# Editing a nanobody against HypA

The target is the hydrogenase maturation factor HypA from Fastidiosibacteraceae, possibly a single domain of it: MHEFSLCQSVITIVLDKAKSMGYEAQAVRQIELGVGQLAGVDIESMRFWFPVAAKDTPLVQSILNIAIKPAWAHCLTCTHDYQLSRFYDACPKCQSHDKEILTGQDMLVEKIEFVTSE

The starting binder is a 125-residue nanobody (VHH): QVQLVESGGGVVQPGRSLRLSCAASGSIFGIIEMGWYRQAPGKQRELVASIIIGTGSTNYADSVKGRFTISRDNSKNTMYLQMNSLKPEDTAVYYCYAKKGYRLATGLTIIVEYWGQGTQVTVSS

Folding the sequences together gives this model.
Amino acid sequence: MHEFSLCQSVITIVLDKAKSMGYEAQAVRQIELGVGQLAGVDIESMRFWFPVAAKDTPLVQSILNIAIKPAWAHCLTCTHDYQLSRFYDACPKCQSHDKEILTGQDMLVEKIEFVTSE
Amino acid sequence: QVQLVESGGGVVQPGRSLRLSCAASGSIFGIIEMGWYRQAPGKQRELVASIIIGTGSTNYADSVKGRFTISRDNSKNTMYLQMNSLKPEDTAVYYCYAKKGYRLATGLTIIVEYWGQGTQVTVSS
């Protein structure tokens, strides 16, 4: 249950972020989580485990929305920036595998939506 | 939690300079990137400049290359944007941001962005 642990980490981080923004934890309605194409995360498993992980936390009623974020690389041979879906995809311009991954290996807490009480 | 406070905005004539500051405080351990976005009325927020904390590597929007310089003072936890040769097109609210990375035992990093409240820069003749 690696995605369960990951959900617990996301919950902890969201609670810390909400506090830094001056909101009560139970005011969190929705979390927009960007997951990099190359992050190695099972999205459906995260969707399944999130309500289980949130059950005994202030986020129990919050909704997790996940968007897959494309990965981008910089070709070190011809300097072309290109989108890739697998780590070993070659530069489409020169077919080199020599690259620097620019984005797409991480997860991002992109947005937290809050309710105002009433 | 991370707090970011911008300063140094104002009204200036074209061709003049401003220096923006962004002071970071709070739980600042683990910040991996800082930078500036700007938003002009009716436009989308756009990246202006960024700096990677570990390497010092910088990135600039094409519209500001050669005119703007981002820098950081580690001892003061303060980032700067030196804006030279200002143009009316640079008129915007400038937002400081920081990316904090939470590295998990698996090696995956969860990134959270923190933002300042913005500082107005107006370039008018």

Numbering runs sequentially along each chain, not by an antibody scheme. The target site combines helical residues (L6, S9, V10, I13, K17, S20), strand residues (E100, M107, L108, V109, E110) and loop residues (A39, V41, Q105, D106).

The binder approaches mainly through its CDR3 loop. Its T109 and I111 form backbone hydrogen bonds with the target strand, while its Y102, L104, I110, V112 and Y114 lie against the helical face. Both chains have an L108, and the binder's rests on target L6, A39, D106 and M107.

All structures and binding changes here come from a computational model that assesses predicted interfaces, and none is measured. Each variant is made from, and compared with, the best design so far, called the incumbent.

## Y102W and T109K

Q: What happens with Y102W and T109K in the binder?

A: The pair is predicted to be severely damaging. In the incumbent, Y102 rests on target I13 and T109 bonds through its backbone to target M107. The variant has no reliable pose, so its contacts are unknown. Replacing threonine, whose branched side chain favors strands, may weaken the pairing, but the larger tryptophan could also be responsible.

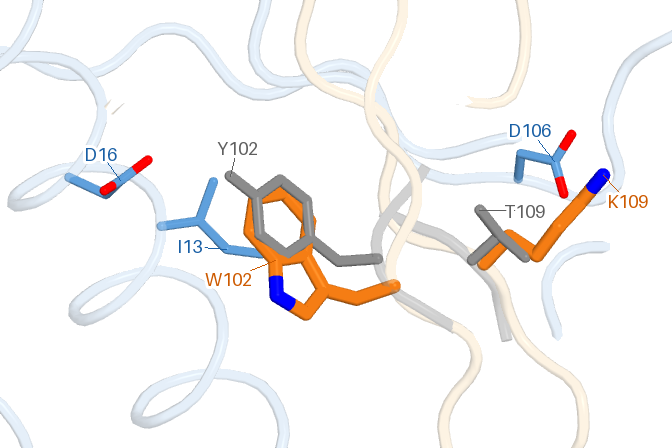
Binder edits Y102W and T109K near target I13, D16 and D106, with old side chains gray, new ones orange and target residues blue. Only one of the repeated predictions is pictured each time, with dashes for its possible hydrogen bonds; only those that persist from model to model count as bonds in the text.

## L104Y and I110M

Q: How does the binder fare with L104Y and I110M?

A: It comes out far behind in the prediction. Binder L104 touches target S9, and I110 sits between target I13 and M107, bridging helix and strand. The variant cannot be placed confidently. Flexible methionine may fill that space less well than isoleucine, though the tyrosine's effect cannot be separated.

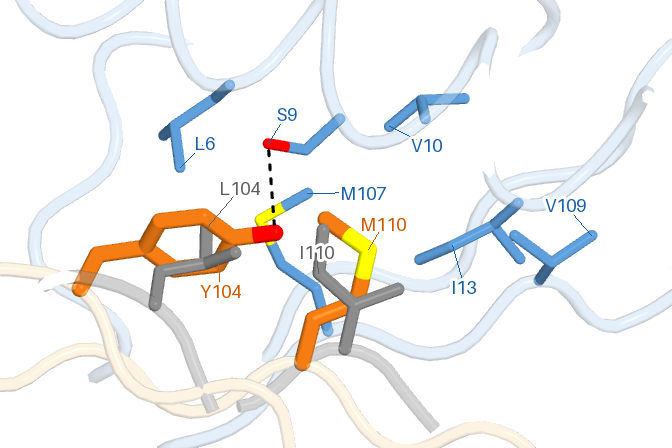
L104Y and I110M with target L6, S9, I13 and M107.

## I111M and V112W

Q: What follows from the binder edits I111M and V112W?

A: The modelled interface deteriorates sharply, leaving no dependable pose. Binder I111 lies on target D106 and L108 and makes backbone bonds to M107 and V109, while binder V112 meets target K17 and V109. Tryptophan may be too large to sit there with the strands paired, although neither edit is tested alone.

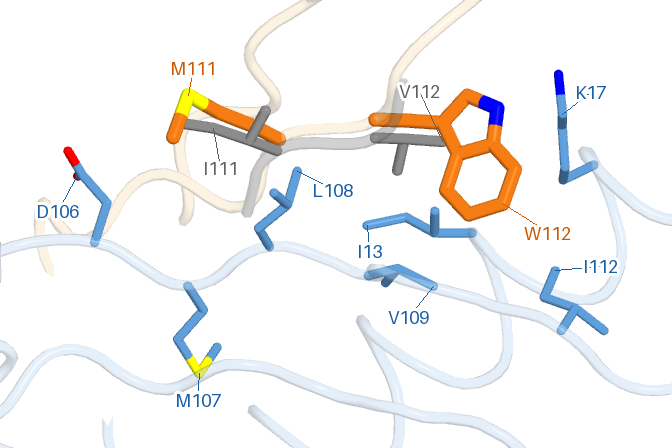
I111M and V112W with target K17, D106, L108 and V109.

## I110F

Q: What does I110F do on its own?

A: It is expected to reduce affinity greatly. The binder's isoleucine fits against target I13 and M107, and with phenylalanine no convincing pose emerges. Both side chains are hydrophobic, so shape is the likely problem: a broad, rigid ring may not fit between helix and strand.

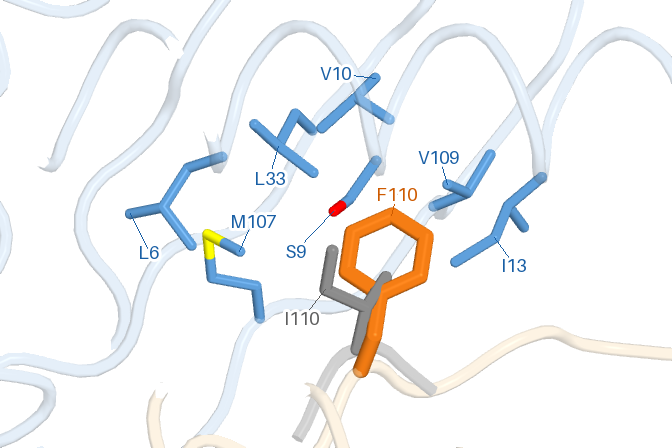
I110F with target V10, I13, M107 and V109.

## L104W and L108Y

Q: How do L104W and L108Y affect the binder?

A: Together they are predicted to be strongly deleterious. Binder L104 contacts target S9, and binder L108 nestles among target L6, A39, D106 and M107. The variant's placement is uncertain. Crowding around the more enclosed position 108 is plausible, but either ring could contribute.

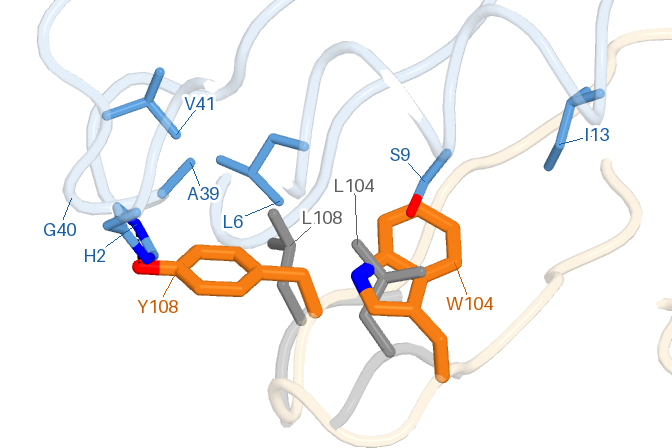
L104W and L108Y with target L6, S9, A39 and V41.

## Y102I

Q: What is the effect of Y102I in the binder?

A: This variant comes out behind in the prediction. Isoleucine still touches target I13, as tyrosine does, but binder V112 loses its contact with target V109. That distant loss suggests a small shift in how the loop sits.

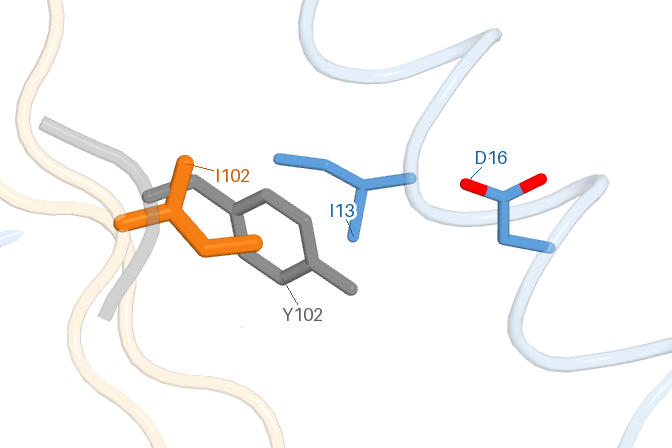
Y102I with target I13 and D16.

## L108F and V112S

Q: What results from combining L108F and V112S in the binder?

A: The modelled interface deteriorates badly, and no trustworthy pose remains. Phenylalanine adds bulk where leucine meets target L6, A39, D106 and M107. Serine removes nonpolar surface where valine meets target K17 and V109. Overfilling the first site or underfilling the second could explain the result.

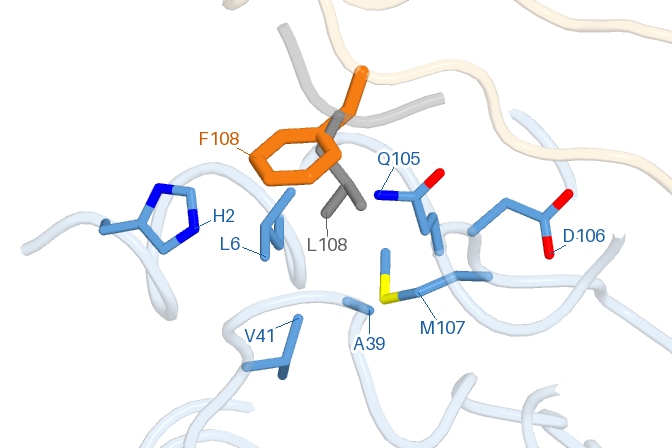
L108F with target L6, A39, D106 and M107.

## I111K and E113P

Q: How does the binder respond to I111K and E113P?

A: The pair is expected to enhance affinity. Lysine keeps isoleucine's packing and backbone bonds and adds a salt bridge to target D106. Proline keeps the backbone hydrogen bond to target K17, and binder K99 now reaches target L108.

The charge pairing may help, as may a stiffer loop, but the edits arrive together. Both are carried forward in the new incumbent.

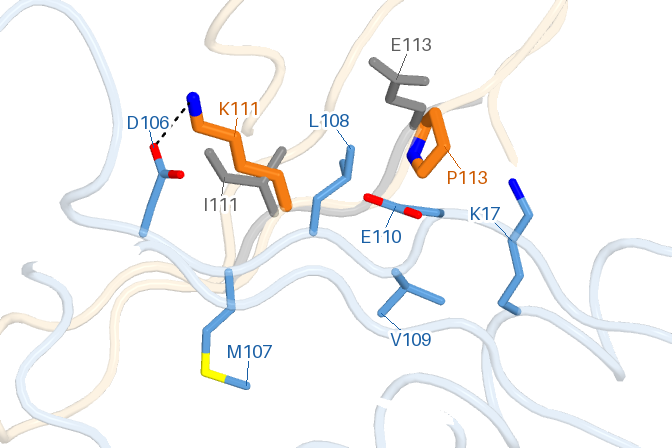
I111K and E113P with target K17, D106, L108 and E110.

## I110Y and V112W

Q: What do I110Y and V112W do to the binder?

A: They are predicted to be highly damaging. Binder I110 and V112 point to the same side of their strand, meeting target I13 and M107, and K17 and V109, respectively. With large rings at both, the model finds no secure pose. This is consistent with limited room beside the helix.

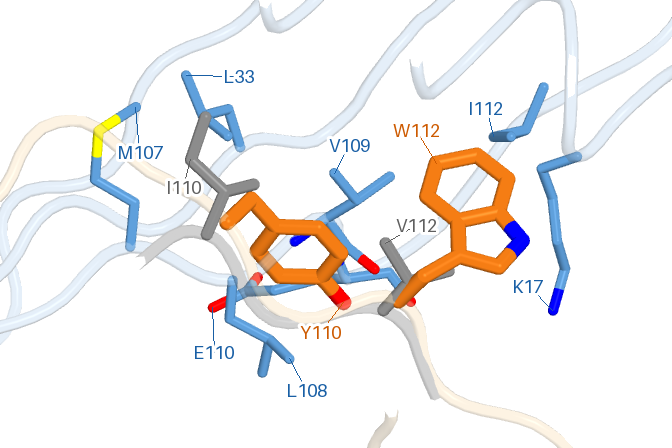
I110Y and V112W, laid onto the earlier design's pose, with target K17, L33, M107 and V109.

## Y102L and K111V

Q: Where do Y102L and K111V leave the binder?

A: The variant falls behind in the prediction. Leucine still meets target I13, and valine preserves the strand pairing but cannot form the salt bridge to target D106. Binder K99, I110 and V112 also lose contact with target L108, M107 and V109, respectively. The missing charge may matter, but the change at 102 could also loosen the fit.

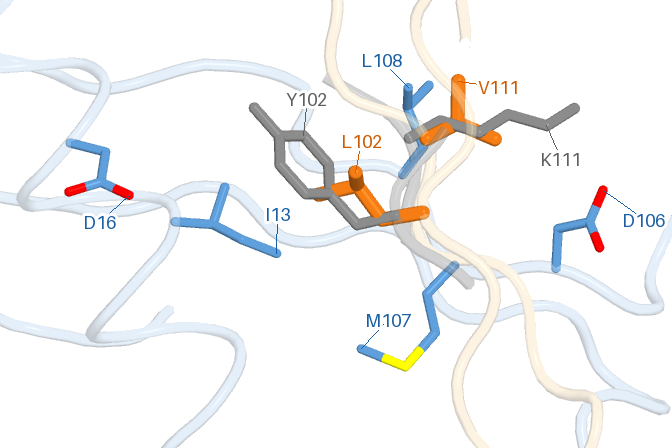
Y102L and K111V with target I13, D106 and L108.

## P113K

Q: What happens when the binder takes P113K?

A: The edit is predicted to be deleterious. The backbone bond to target K17 survives, but binder K99 no longer touches target L108. Proline's restricted backbone may help position the loop, and lysine's positive charge may also be unwelcome near target K17.

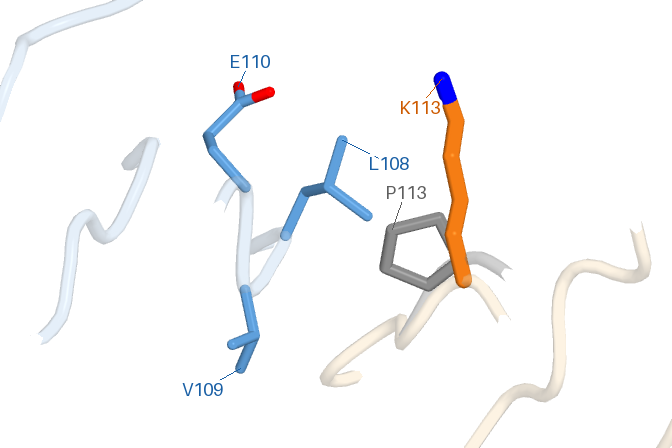
P113K with target L108, V109 and E110.

## Y102N

Q: What is the effect of Y102N in the binder?

A: It is predicted to be neutral, and the incumbent stays. Asparagine touches target I13 just as tyrosine does, so an aromatic ring appears unnecessary. The contacts do not explain why asparagine is tolerated when isoleucine is not.

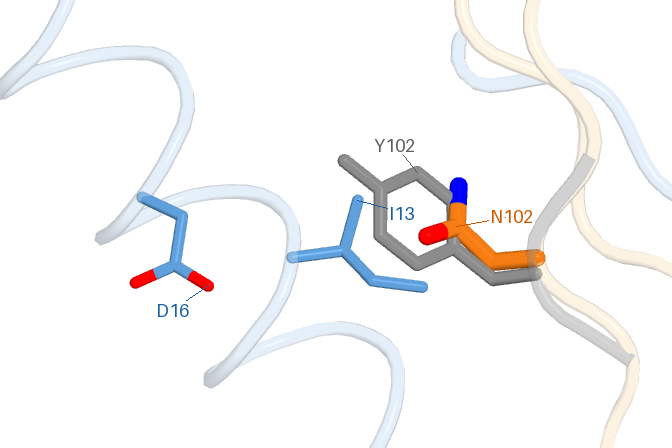
Y102N with target I13 and D16.

## K99H

Q: How does K99H change the binder's standing?

A: The modelled interface improves. Histidine packs against target L108, as lysine does. Its compact, mostly uncharged ring may make a better partner for leucine than a flexible, charged chain. K99H joins the incumbent.

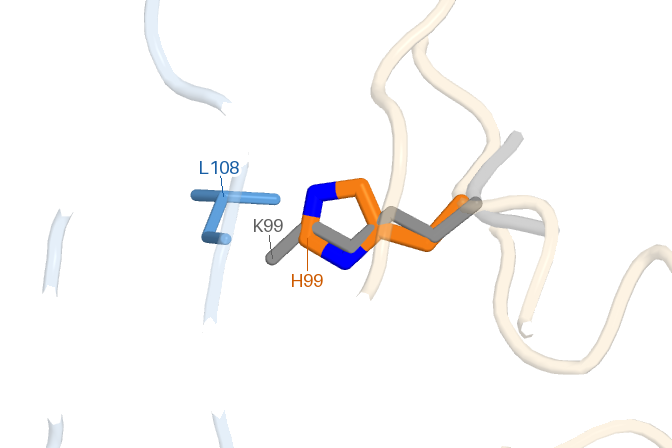
K99H with target L108.

## N59I and Y114W

Q: What comes of N59I and Y114W in the binder?

A: The pair is predicted to be advantageous. Position 59, in CDR2, has no steady contact with the target before or after. Tryptophan at 114 keeps tyrosine's contact with target K17, and its broader ring may cover the lysine side chain better. An indirect effect of N59I remains possible, and both edits are carried forward.

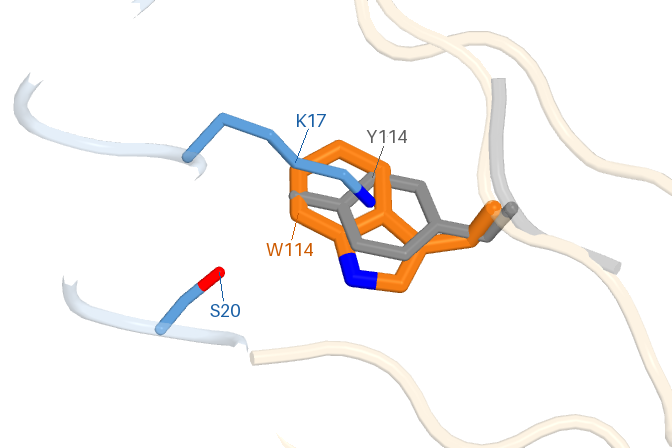
Y114W with target K17 and S20.

## I110L and V112E

Q: How does the binder fare with I110L and V112E?

A: A large reduction in affinity is expected, and the pose becomes unreliable. Leucine changes the branching of the side chain that meets target I13 and M107. Glutamate might seem a partner for target K17, but it also puts charge where valine touches nonpolar target V109. Either change could disrupt the fit.

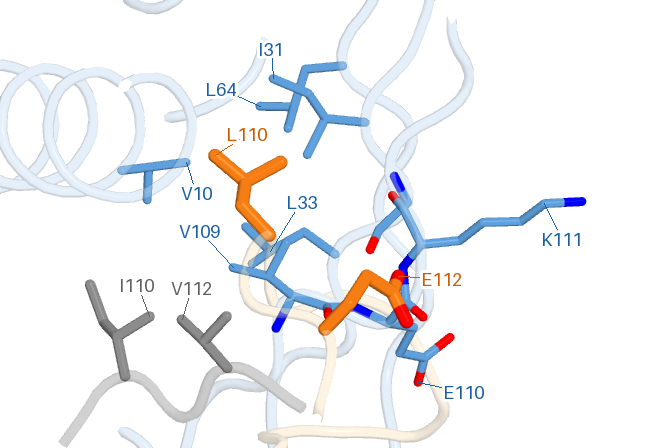
I110L and V112E, laid onto the earlier design's pose, with target V10, L33 and V109.

## L104F and K111R

Q: What follows from L104F and K111R in the binder?

A: The combination is predicted to be deleterious. Phenylalanine keeps the contact with target S9 and adds target I13. Arginine retains lysine's packing, backbone bonds and salt bridge to target D106. These contacts do not explain the decline, and they show that touching more of the target need not help.

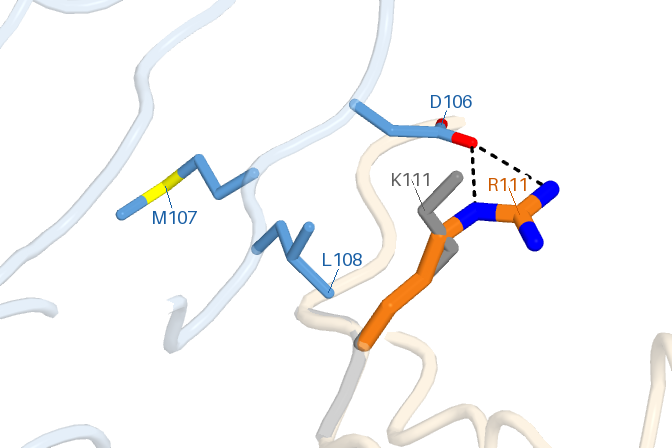
K111R with target D106, M107 and L108.

## P113Y and W114Y

Q: What do P113Y and W114Y do to the binder?

A: The variant comes out far behind in the prediction. In the incumbent, P113 bonds through its backbone to target K17 and now also rests on target L108. Tyrosine keeps both interactions and adds target E110, while Y114 still meets target K17. Losing proline's rigidity and the larger ring may both be costly, though the contacts do not account for so large a drop.

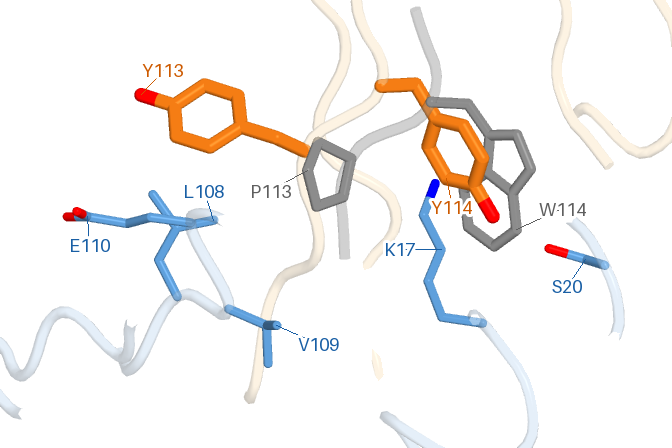
P113Y and W114Y with target K17, S20, L108 and E110.

## The resulting design

The best design carries N59I, K99H, I111K, E113P and Y114W. It comes out far ahead of the start in the prediction, with a confidently modelled interface.

Its sequence is: QVQLVESGGGVVQPGRSLRLSCAASGSIFGIIEMGWYRQAPGKQRELVASIIIGTGSTIYADSVKGRFTISRDNSKNTMYLQMNSLKPEDTAVYYCYAHKGYRLATGLTIKVPWWGQGTQVTVSS

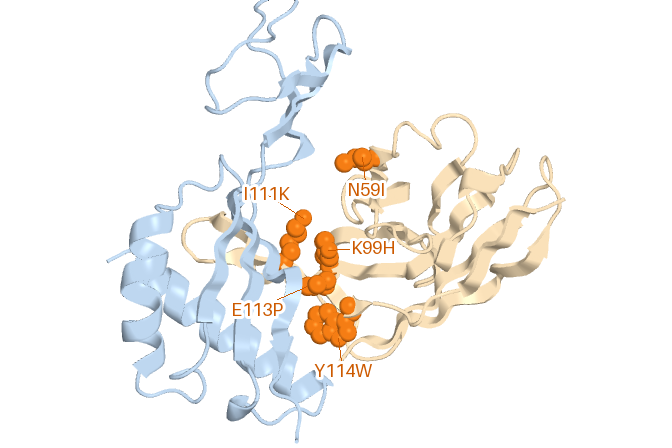
The final complex, with the target pale blue, the binder pale orange and side chains that differ from the start shown as orange spheres.

## What this target wants from a binder

The predictions favor a CDR3 strand whose positions 109 and 111 pair through their backbones with target M107 and V109. Compact nonpolar side chains fill the neighboring space: binder L108 by target L6 and A39, I110 between target I13 and M107, and V112 by target K17 and V109. Every variant that alters these side chains loses its reliable pose, although only I110F is tested alone.

The predicted gains lie around this core. They favor binder lysine at 111 beside target D106, histidine at 99 and proline at 113 against target L108, and tryptophan at 114 against target K17. Of these, only histidine and proline have support from single edits.

Binder position 102 accepts tyrosine or asparagine, and 104 is best left as leucine on this evidence. The predictions argue against branched nonpolar residues at 102, against replacing proline at 113, and above all against large rings at 108, 110 and 112 or a polar side chain at 112.